User: How can a minibinder grip a site made largely of loops, where prolines and exposed backbone lie among charged side chains? The target is L-rhamnose mutarotase from Bacteroides thetaiotaomicron.

Target sequence: MKREAFKMYLKPGYEAEYEKRHAAIWPELKALLSKNGVSDYSIYWDKETNILFAFQKTEGEGGSQDLGNTEIVQKWWDYMADIMEVNPDNSPVSIPLPEVFHMD

Starting binder: SNQQRIRNLRKEIRQLRSRIRSLKDMIAQNKKMIKATSSKKEKRRYKIQLRAVKERLAEVKAQLAMRKAALAAALQQ

Predicted structure:
Amino acid sequence: MKREAFKMYLKPGYEAEYEKRHAAIWPELKALLSKNGVSDYSIYWDKETNILFAFQKTEGEGGSQDLGNTEIVQKWWDYMADIMEVNPDNSPVSIPLPEVFHMD
Amino acid sequence: SNQQRIRNLRKEIRQLRSRIRSLKDMIAQNKKMIKATSSKKEKRRYKIQLRAVKERLAEVKAQLAMRKAALAAALQQ
């Protein structure tokens, strides 16, 4: 089990929309993430910078950002692309953050 | 191989151009929020964010220029 963190960039003015879309997260997407070993997935918004900080546990094969070859994740990325800074495939620009401390 | 290097550079250039488009959209949205916001505190926050996005855009443009130069050199071999 690995702990992973990354940051993403939200378009300004869309924080409520971002929260709304995740509150209505597609059950099929949630199931796919769990099936592929993603758990403890939290996203925090830094109001000052408008950066989103994401944390998740993975079963060592990769995380939520590595599932773009699935139809469901690609549809989710396409859906979210209008409110985020994105790559050519509409995945959110995601910058990995190294872990510098952990305490059980 | 030189051909593999050319393929990688072309892919990177395409990715950098797409990032530039996305960053320009971010700049436009920040400017929109600055205009729409009457709160001094909120307006200042959006201006700080706008400056940060412009800095990221400049970095990506510099990376693009470097990759285009590398591609031109590779095509001459």
């Amino acid at each position: 089990m690995k702990r992973e963190a990354f940051k993403m960039y939200l378009k300004p003015g869309y924080e409520a929309e971002y929260e709304k879309r995740h509150a209505a997260i597609w059950p099929e997407l949630k199931a796919l993430l769990s099936k592929n070993g993603v758990s403890d997935y939290s996203i925090y918004w830094d109001k000052e910078t408008n950066i989103l900080f994401a944390f998740q546990k993975t079963e060592g094969e990769g995380g939520s950002q590595d599932l773009g070859n699935t139809e469901i994740v690609q549809k989710w990325w396409d859906y979210m692309a209008d409110i985020m800074e994105v790559n050519p495939d509409n995945s959110p620009v995601s910058i990995p953050l190294p872990e510098v401390f952990h305490m059980d | 191989s030189n051909q593999q290097r050319i393929r990688n550079l072309r892919k990177e250039i395409r990715q950098l151009r797409s990032r530039i488009r996305s960053l320009k959209d971010m700049i436009a949205q920040n400017k929109k929020m600055i205009k729409a916001t009457s709160s001094k505190k909120e307006k200042r926050r959006y201006k700080i964010q706008l400056r940060a996005v412009k800095e990221r855009l400049a970095e990506v443009k510099a990376q693009l220029a470097m990759r285009k130069a590398a591609l031109a050199a590779a095509l001459q071999q």

Reply: It has to cover nonpolar patches while giving polar groups partners to replace water. Initially, the binder's first helix spans the target loops around Pro12 and Glu85 to Pro88, while its second meets target Tyr9 and Lys47 to Asn50. Every structure, gain, loss and tie described here is computed rather than measured.

User: The first trial is Ser18→Asn + Leu23→Asn + Gln29→Lys + Glu55→Asp. What happens?

Reply: It is predicted to bind better and becomes the parent, the design that further mutations build on. Asn23 hydrogen-bonds to target Glu85, where leucine only packed. Asn18 still touches target Pro88, and position 55 stays outside the interface. Lys29 gives up a backbone hydrogen bond to target Pro12 and approaches the like-charged target Lys11. The new bond may outweigh those costs, but no mutation is isolated.

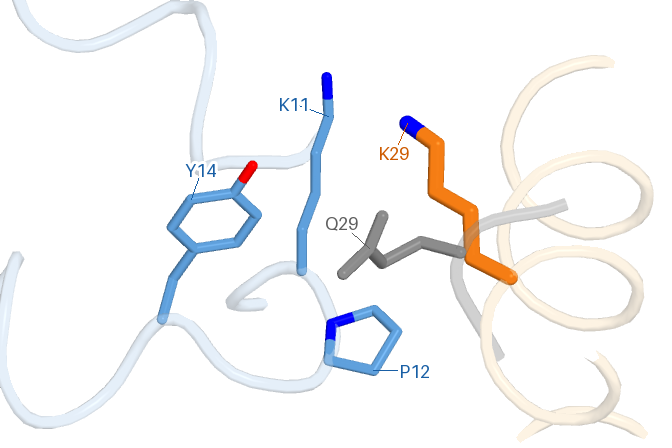
Gln29→Lys near target Lys11, Pro12 and Tyr14, with the old side chain gray, the new one orange and target residues blue. Only one of the repeated predictions is pictured each time, with dashes for its possible hydrogen bonds; the text counts only contacts that most of the models share.

User: What about Met26→Glu + Asn30→His + Ile48→Lys?

Reply: This is a poorer predicted binder, with no reliable placement. In the parent, Met26 lies against target Tyr9, Lys11 and Glu85, Asn30 against target Pro12, and Ile48 against target Glu48. A carboxylate replacing methionine beside an acidic residue is one plausible cause.

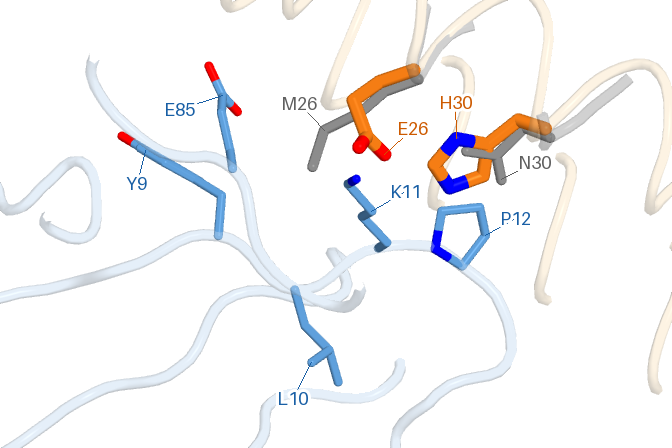
Met26→Glu + Asn30→His with target Tyr9, Lys11, Pro12 and Glu85.

User: And Arg17→Glu + Asn18→Ala + Val60→Ala?

Reply: It comes out far behind in the prediction, and its pose is uncertain. Of the three, only Asn18 has a steady partner in the parent, target Pro88, so the contacts leave the size of the loss unexplained.

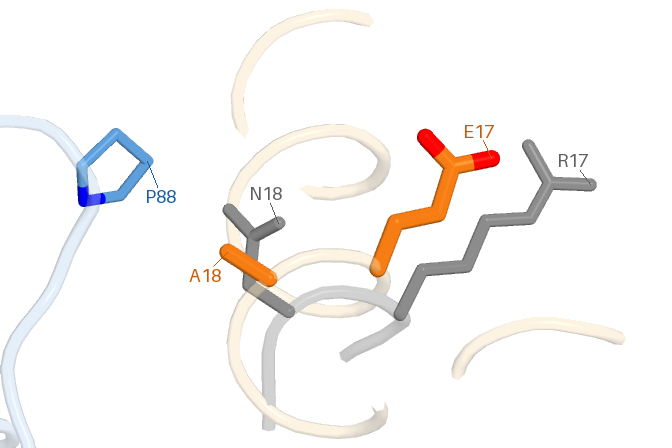
Asn18→Ala + Arg17→Glu with target Pro88.

User: How does Asn18→Ser + Ser22→Thr + Lys29→Gln fare?

Reply: It is about level by the score, so the parent stays. These first-helix positions keep their respective target partners, Pro88, Glu85 and Pro12. Glutamine removes a positive charge near target Lys11, but the combination shows no net benefit.

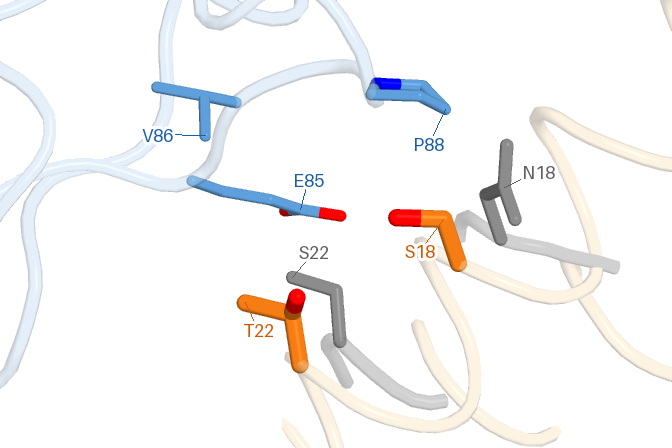
Asn18→Ser + Ser22→Thr beside target Glu85, Val86 and Pro88.

User: What does Arg56→Ile do alone?

Reply: The design is predicted to bind far more weakly and cannot be placed with confidence. Arg56 reaches from the second helix to target Tyr9, and a short, branched, uncharged side chain probably cannot replace it.

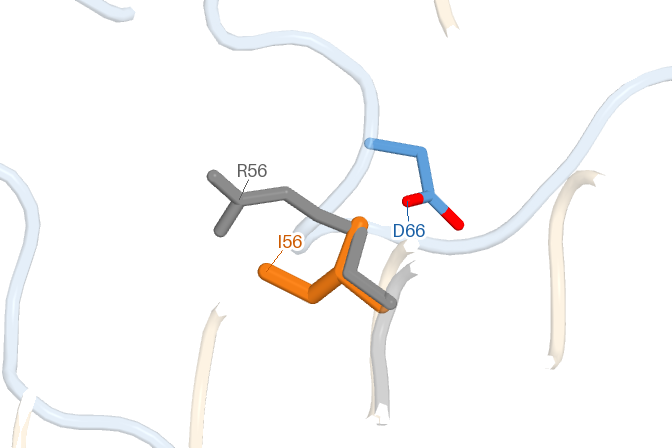
Arg56→Ile with target Asp66, the old binder overlaid on the new pose.

User: Next is Asn18→Trp + Ser22→Asn + Lys29→Gln.

Reply: Predicted binding is about the same, and the parent stays. Trp18 and Asn22 both gain hydrogen bonds to the backbone of target Val86, while Gln29 remains on target Pro12. Losses elsewhere, including Arg45's salt bridge to target Glu15, may offset the gains.

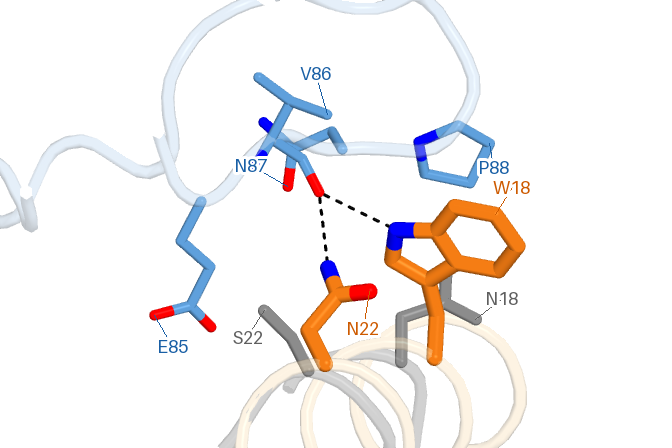
Asn18→Trp + Ser22→Asn along target Glu85 to Pro88.

User: What follows from Asn30→Gln + Ile48→Asn + Gln49→Thr?

Reply: It is far inferior by the score, without a dependable pose. The parent's Gln49 hydrogen-bonds to the backbone of target Lys47, which threonine may be too short to reach. Disturbed packing against target Pro12 and Glu48 could also contribute.

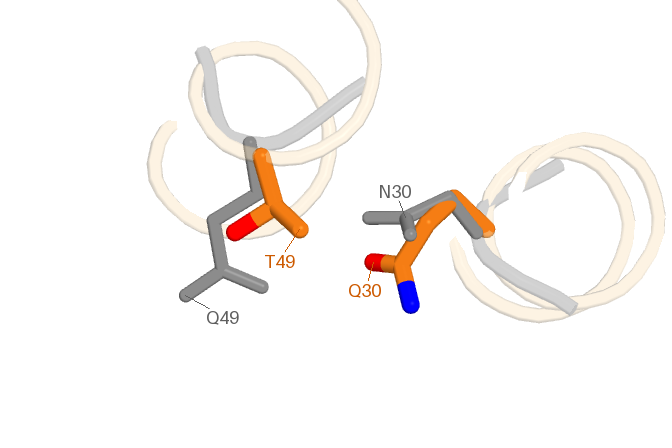
Gln49→Thr + Asn30→Gln, the old binder overlaid on the new pose.

User: And Asn23→Leu by itself?

Reply: It is predicted to bind far worse, and no clear arrangement emerges. Leucine cannot make asparagine's hydrogen bond to target Glu85. The starting design does dock with Leu23, however, so that bond's importance probably depends on the surrounding residues.

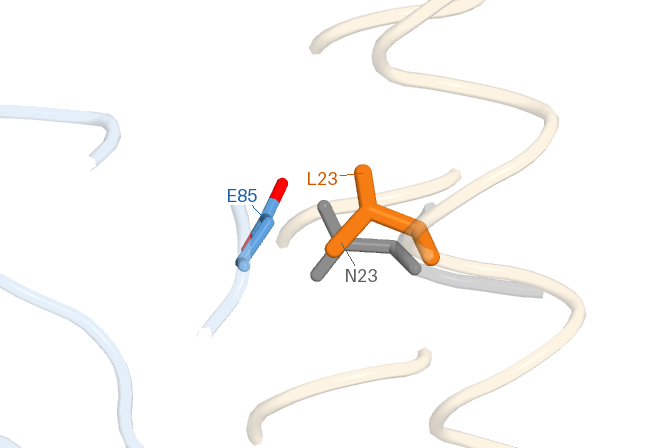
Asn23→Leu beside target Glu85.

User: What about Ser22→Thr + Asn23→Leu + Lys29→Gln + Asn30→Leu?

Reply: It roughly ties in the prediction and is not kept. Thr22 and Leu23 rest against target Glu85, and Gln29 and Leu30 against target Pro12. Asn23's hydrogen bond is gone again, so the other mutations apparently compensate, though which one does is unclear.

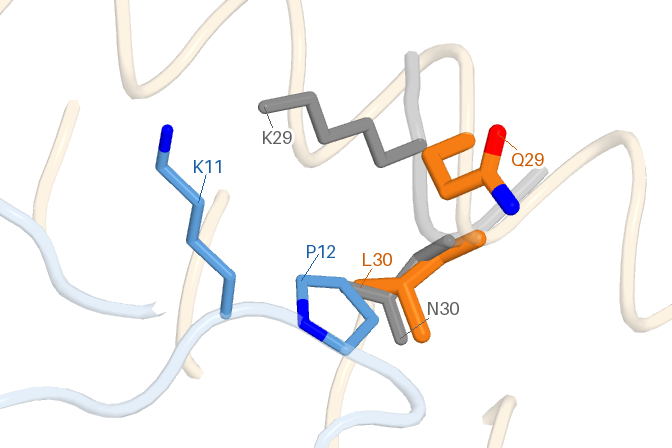
Lys29→Gln + Asn30→Leu near target Lys11 and Pro12.

User: How does Ser22→Ile + Asn30→Leu + Lys68→Gln do?

Reply: It is predicted to bind far more tightly and becomes the parent. Ile22 touches target Val86 as well as Glu85, serine's only partner. Leu30 offers target Pro12 a nonpolar neighbor in place of an amide, and position 68 has no lasting contact. Better hydrophobic packing is a reasonable inference, although this trial cannot divide the credit.

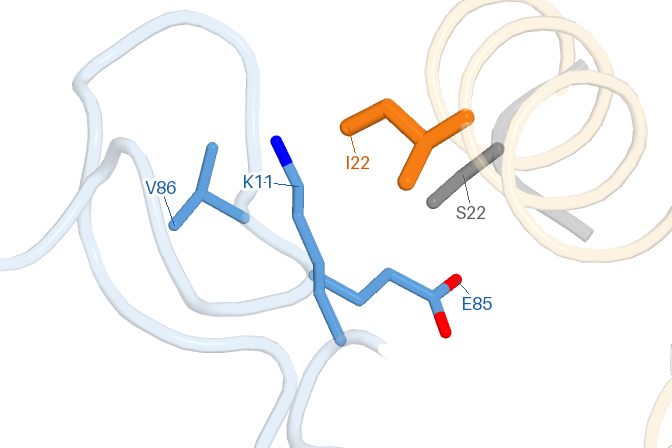
Ser22→Ile with target Lys11, Glu85 and Val86.

User: What does Asn18→Ser do to this parent?

Reply: Predicted binding hardly changes, and Asn18 stays. Serine keeps the contact with target Pro88 but loses the hydrogen bond that asparagine now makes to the backbone of target Val86, suggesting that bond is dispensable.

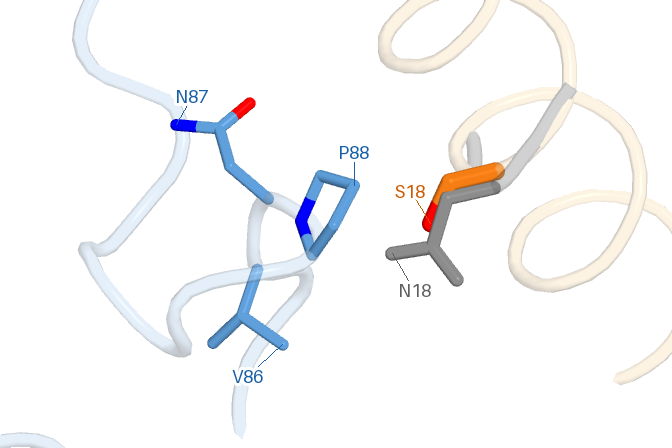
Asn18→Ser beside target Val86, Asn87 and Pro88.

User: Next is Arg19→Leu + Ile22→His + Arg45→Tyr.

Reply: This is a far poorer predicted binder whose position is unresolved. It removes Arg19's salt bridge to target Glu85, puts a polar ring where Ile22 meets target Val86, and replaces the arginine bonded to the backbone of target Lys47. Any of these could matter.

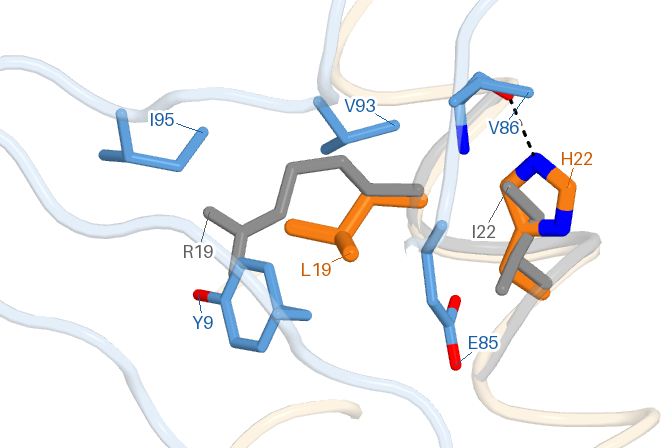
Arg19→Leu + Ile22→His with target Glu85, Val86 and Val93, the old binder overlaid on the new pose.

User: And Ile22→Ser alone?

Reply: It is predicted to bind more weakly. Serine still touches target Glu85 but no longer reaches target Val86. This isolates a contribution from isoleucine, probably through its larger nonpolar surface against the loop.

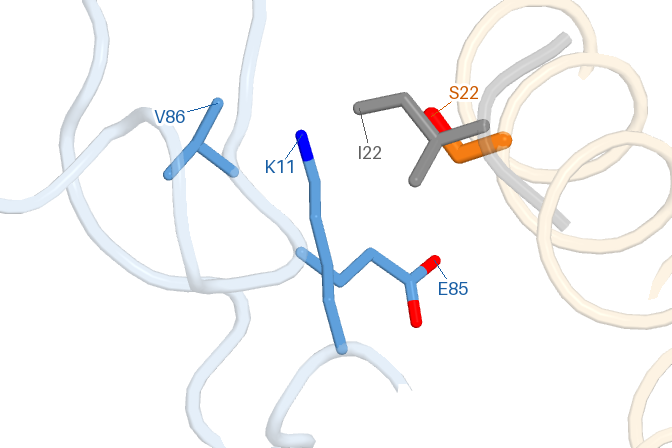
Ile22→Ser with target Lys11, Glu85 and Val86.

User: What comes of Asp25→Glu + Lys29→Gln + Glu59→Ser?

Reply: It is about even by the score, leaving the parent in place. Positions 25 and 59 have no steady target partner before or after. In this parent Lys29 hydrogen-bonds to the backbone of target Pro12, whereas Gln29 only grazes that residue, a loss this combination tolerates.

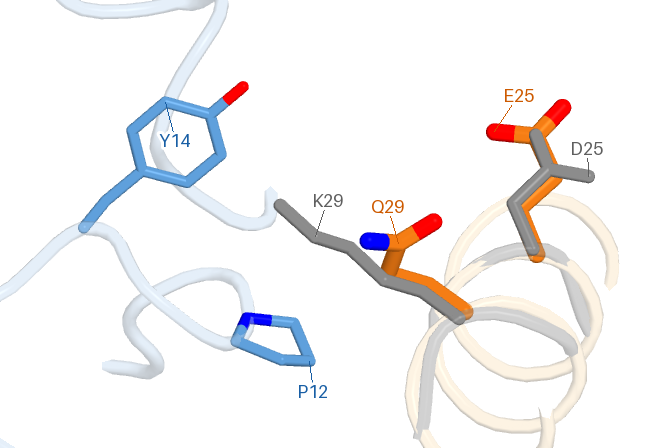
Lys29→Gln + Asp25→Glu with target Pro12 and Tyr14.

User: How about Gln15→Arg + Asn18→Ala + Lys29→Met?

Reply: It comes out behind in the prediction. Arg15 trades packing against target Pro88 for a hydrogen bond to target Asn87. Ala18 and Met29 retain their proline contacts but cannot bond to the backbone of target Val86 and Pro12. Those losses may add up.

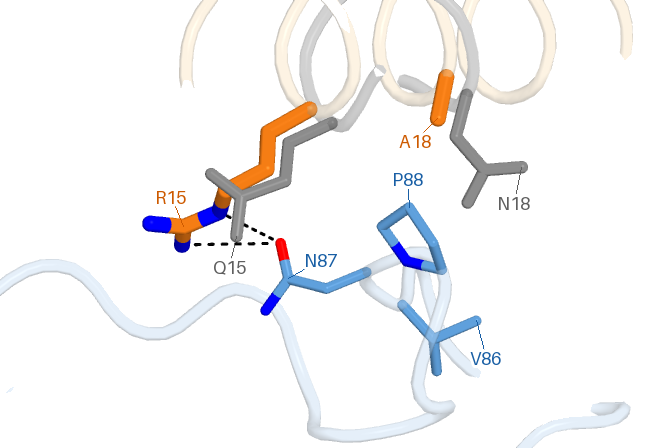
Asn18→Ala + Gln15→Arg near target Val86, Asn87 and Pro88.

User: And Gln15→Arg + Asn18→Glu + Ile22→Ser?

Reply: It is predicted to bind far worse. Position 15 shifts from target Pro88 to Asn87, while Glu18 and Ser22 merely brush target Val86 and Glu85. Losing Ile22 is costly alone, and the added mutations seem to loosen this end further.

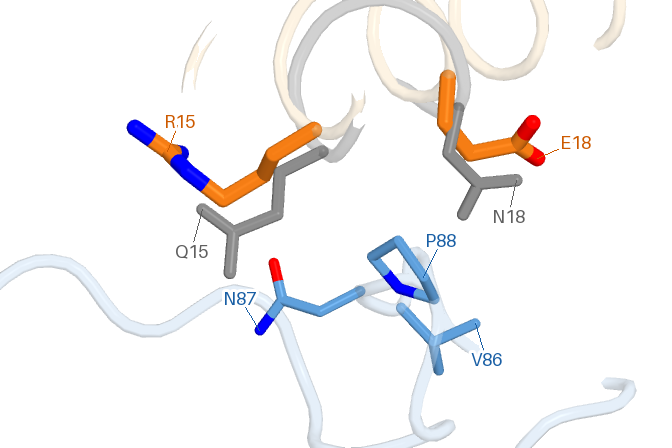
Gln15→Arg + Asn18→Glu near target Val86, Asn87 and Pro88.

User: What happens with Lys29→Met + Glu42→Tyr + Arg56→Asn?

Reply: The design is far inferior by the score and lacks a trustworthy pose. In the parent, Lys29 bonds to target Pro12, Glu42 scarcely reaches target Lys47, and Arg56 both lies against target Tyr9 and pairs with target Glu85. Losing Arg56 is the likeliest cause given the Arg56→Ile trial, though it is not isolated here.

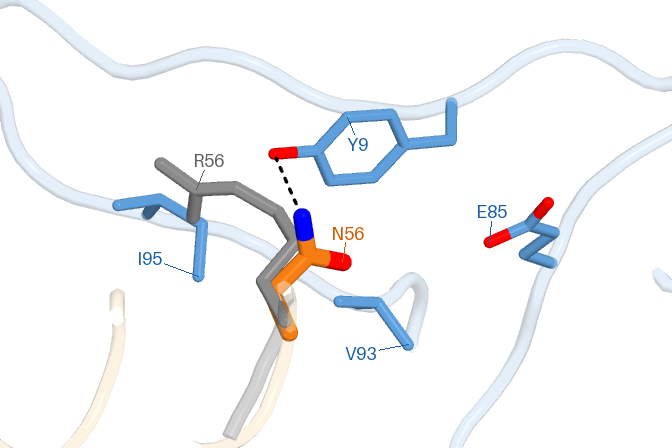
Arg56→Asn with target Tyr9, Glu85, Val93 and Ile95, the old binder overlaid on the new pose.

User: What about Asn18→Trp alone?

Reply: It is a far poorer predicted binder. Tryptophan keeps asparagine's contacts and adds target Asn87, but Arg19 and Met26 lose packing against target Glu85, and Arg45 loses its bond to target Lys47. The ring may shift the binder. It was tolerated in the earlier combination containing Asn22, so its cost seems to depend on context.

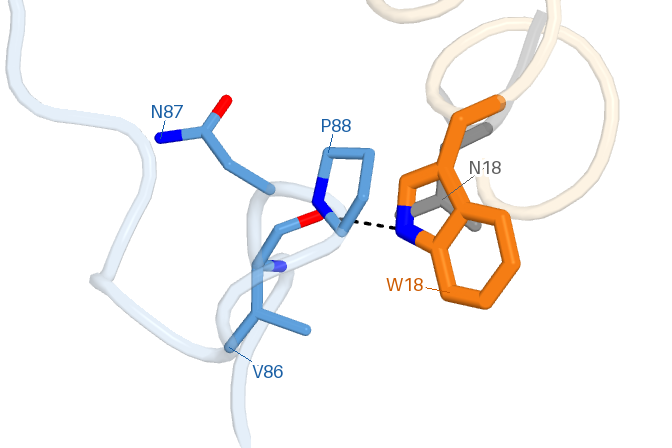
Asn18→Trp beside target Val86, Asn87 and Pro88.

User: And Asp25→Glu alone?

Reply: It comes out slightly ahead in the prediction and becomes the parent. Neither side chain at this first-helix position steadily touches the target. Elsewhere Ile48 gains contact with target Glu48 and Arg45 loses its bond to target Lys47, which does not clearly explain the small gain.

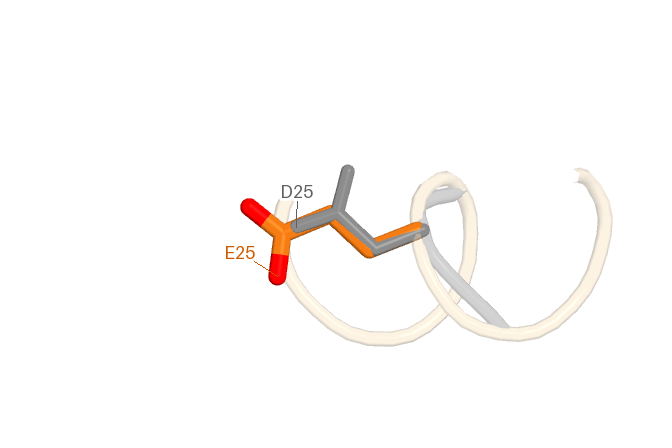
Asp25→Glu, with no target residue near enough to draw.

User: Which design is best overall, and what does this target want?

Reply: The best carries Ser18→Asn + Ser22→Ile + Leu23→Asn + Asp25→Glu + Gln29→Lys + Asn30→Leu + Glu55→Asp + Lys68→Gln. It is predicted to bind far better than the start, with moderate confidence in the modelled interface.

Final binder: SNQQRIRNLRKEIRQLRNRIRINKEMIAKLKKMIKATSSKKEKRRYKIQLRAVKDRLAEVKAQLAMRQAALAAALQQ

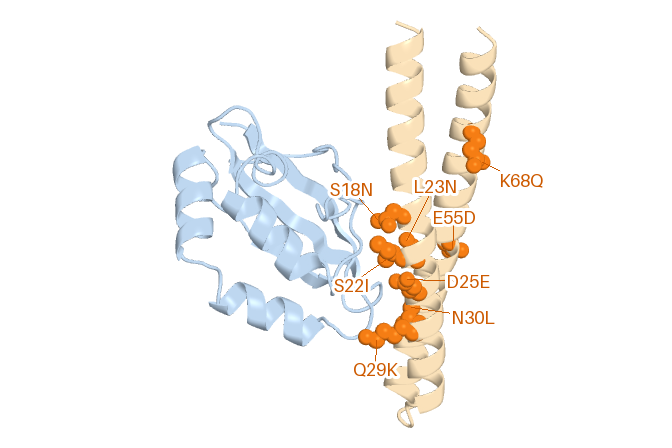
The final complex, with the target pale blue, the binder pale orange and side chains that differ from the start as orange spheres.

The predictions favor surrounding target Glu85 with complementary partners: salt bridges from Arg19 and Arg56, a hydrogen bond from Asn23, and nonpolar packing from Ile22 that extends to target Val86. Single mutations support Ile22, Asn23 and Arg56, which also covers target Tyr9, although Leu23 is tolerated in some company.

Around target Pro12, the favored design places nonpolar Met26, Leu30 and Met33, with Lys29 bonding to the backbone. On the second helix, Gln49 bonds to the backbone of target Lys47, Ile48 meets target Glu48, and Arg45 pairs with target Glu15. None of these binder residues is tested alone, so their roles are less certain. Position 18, beside target Pro88, suits a small polar residue such as asparagine or serine.

The predictions disfavor replacing Arg56 with a shorter, uncharged residue, shrinking Ile22 to serine, or putting tryptophan at 18 in the Ile22 design. More tentatively, they argue against an acid at 26 or a shorter side chain at 49.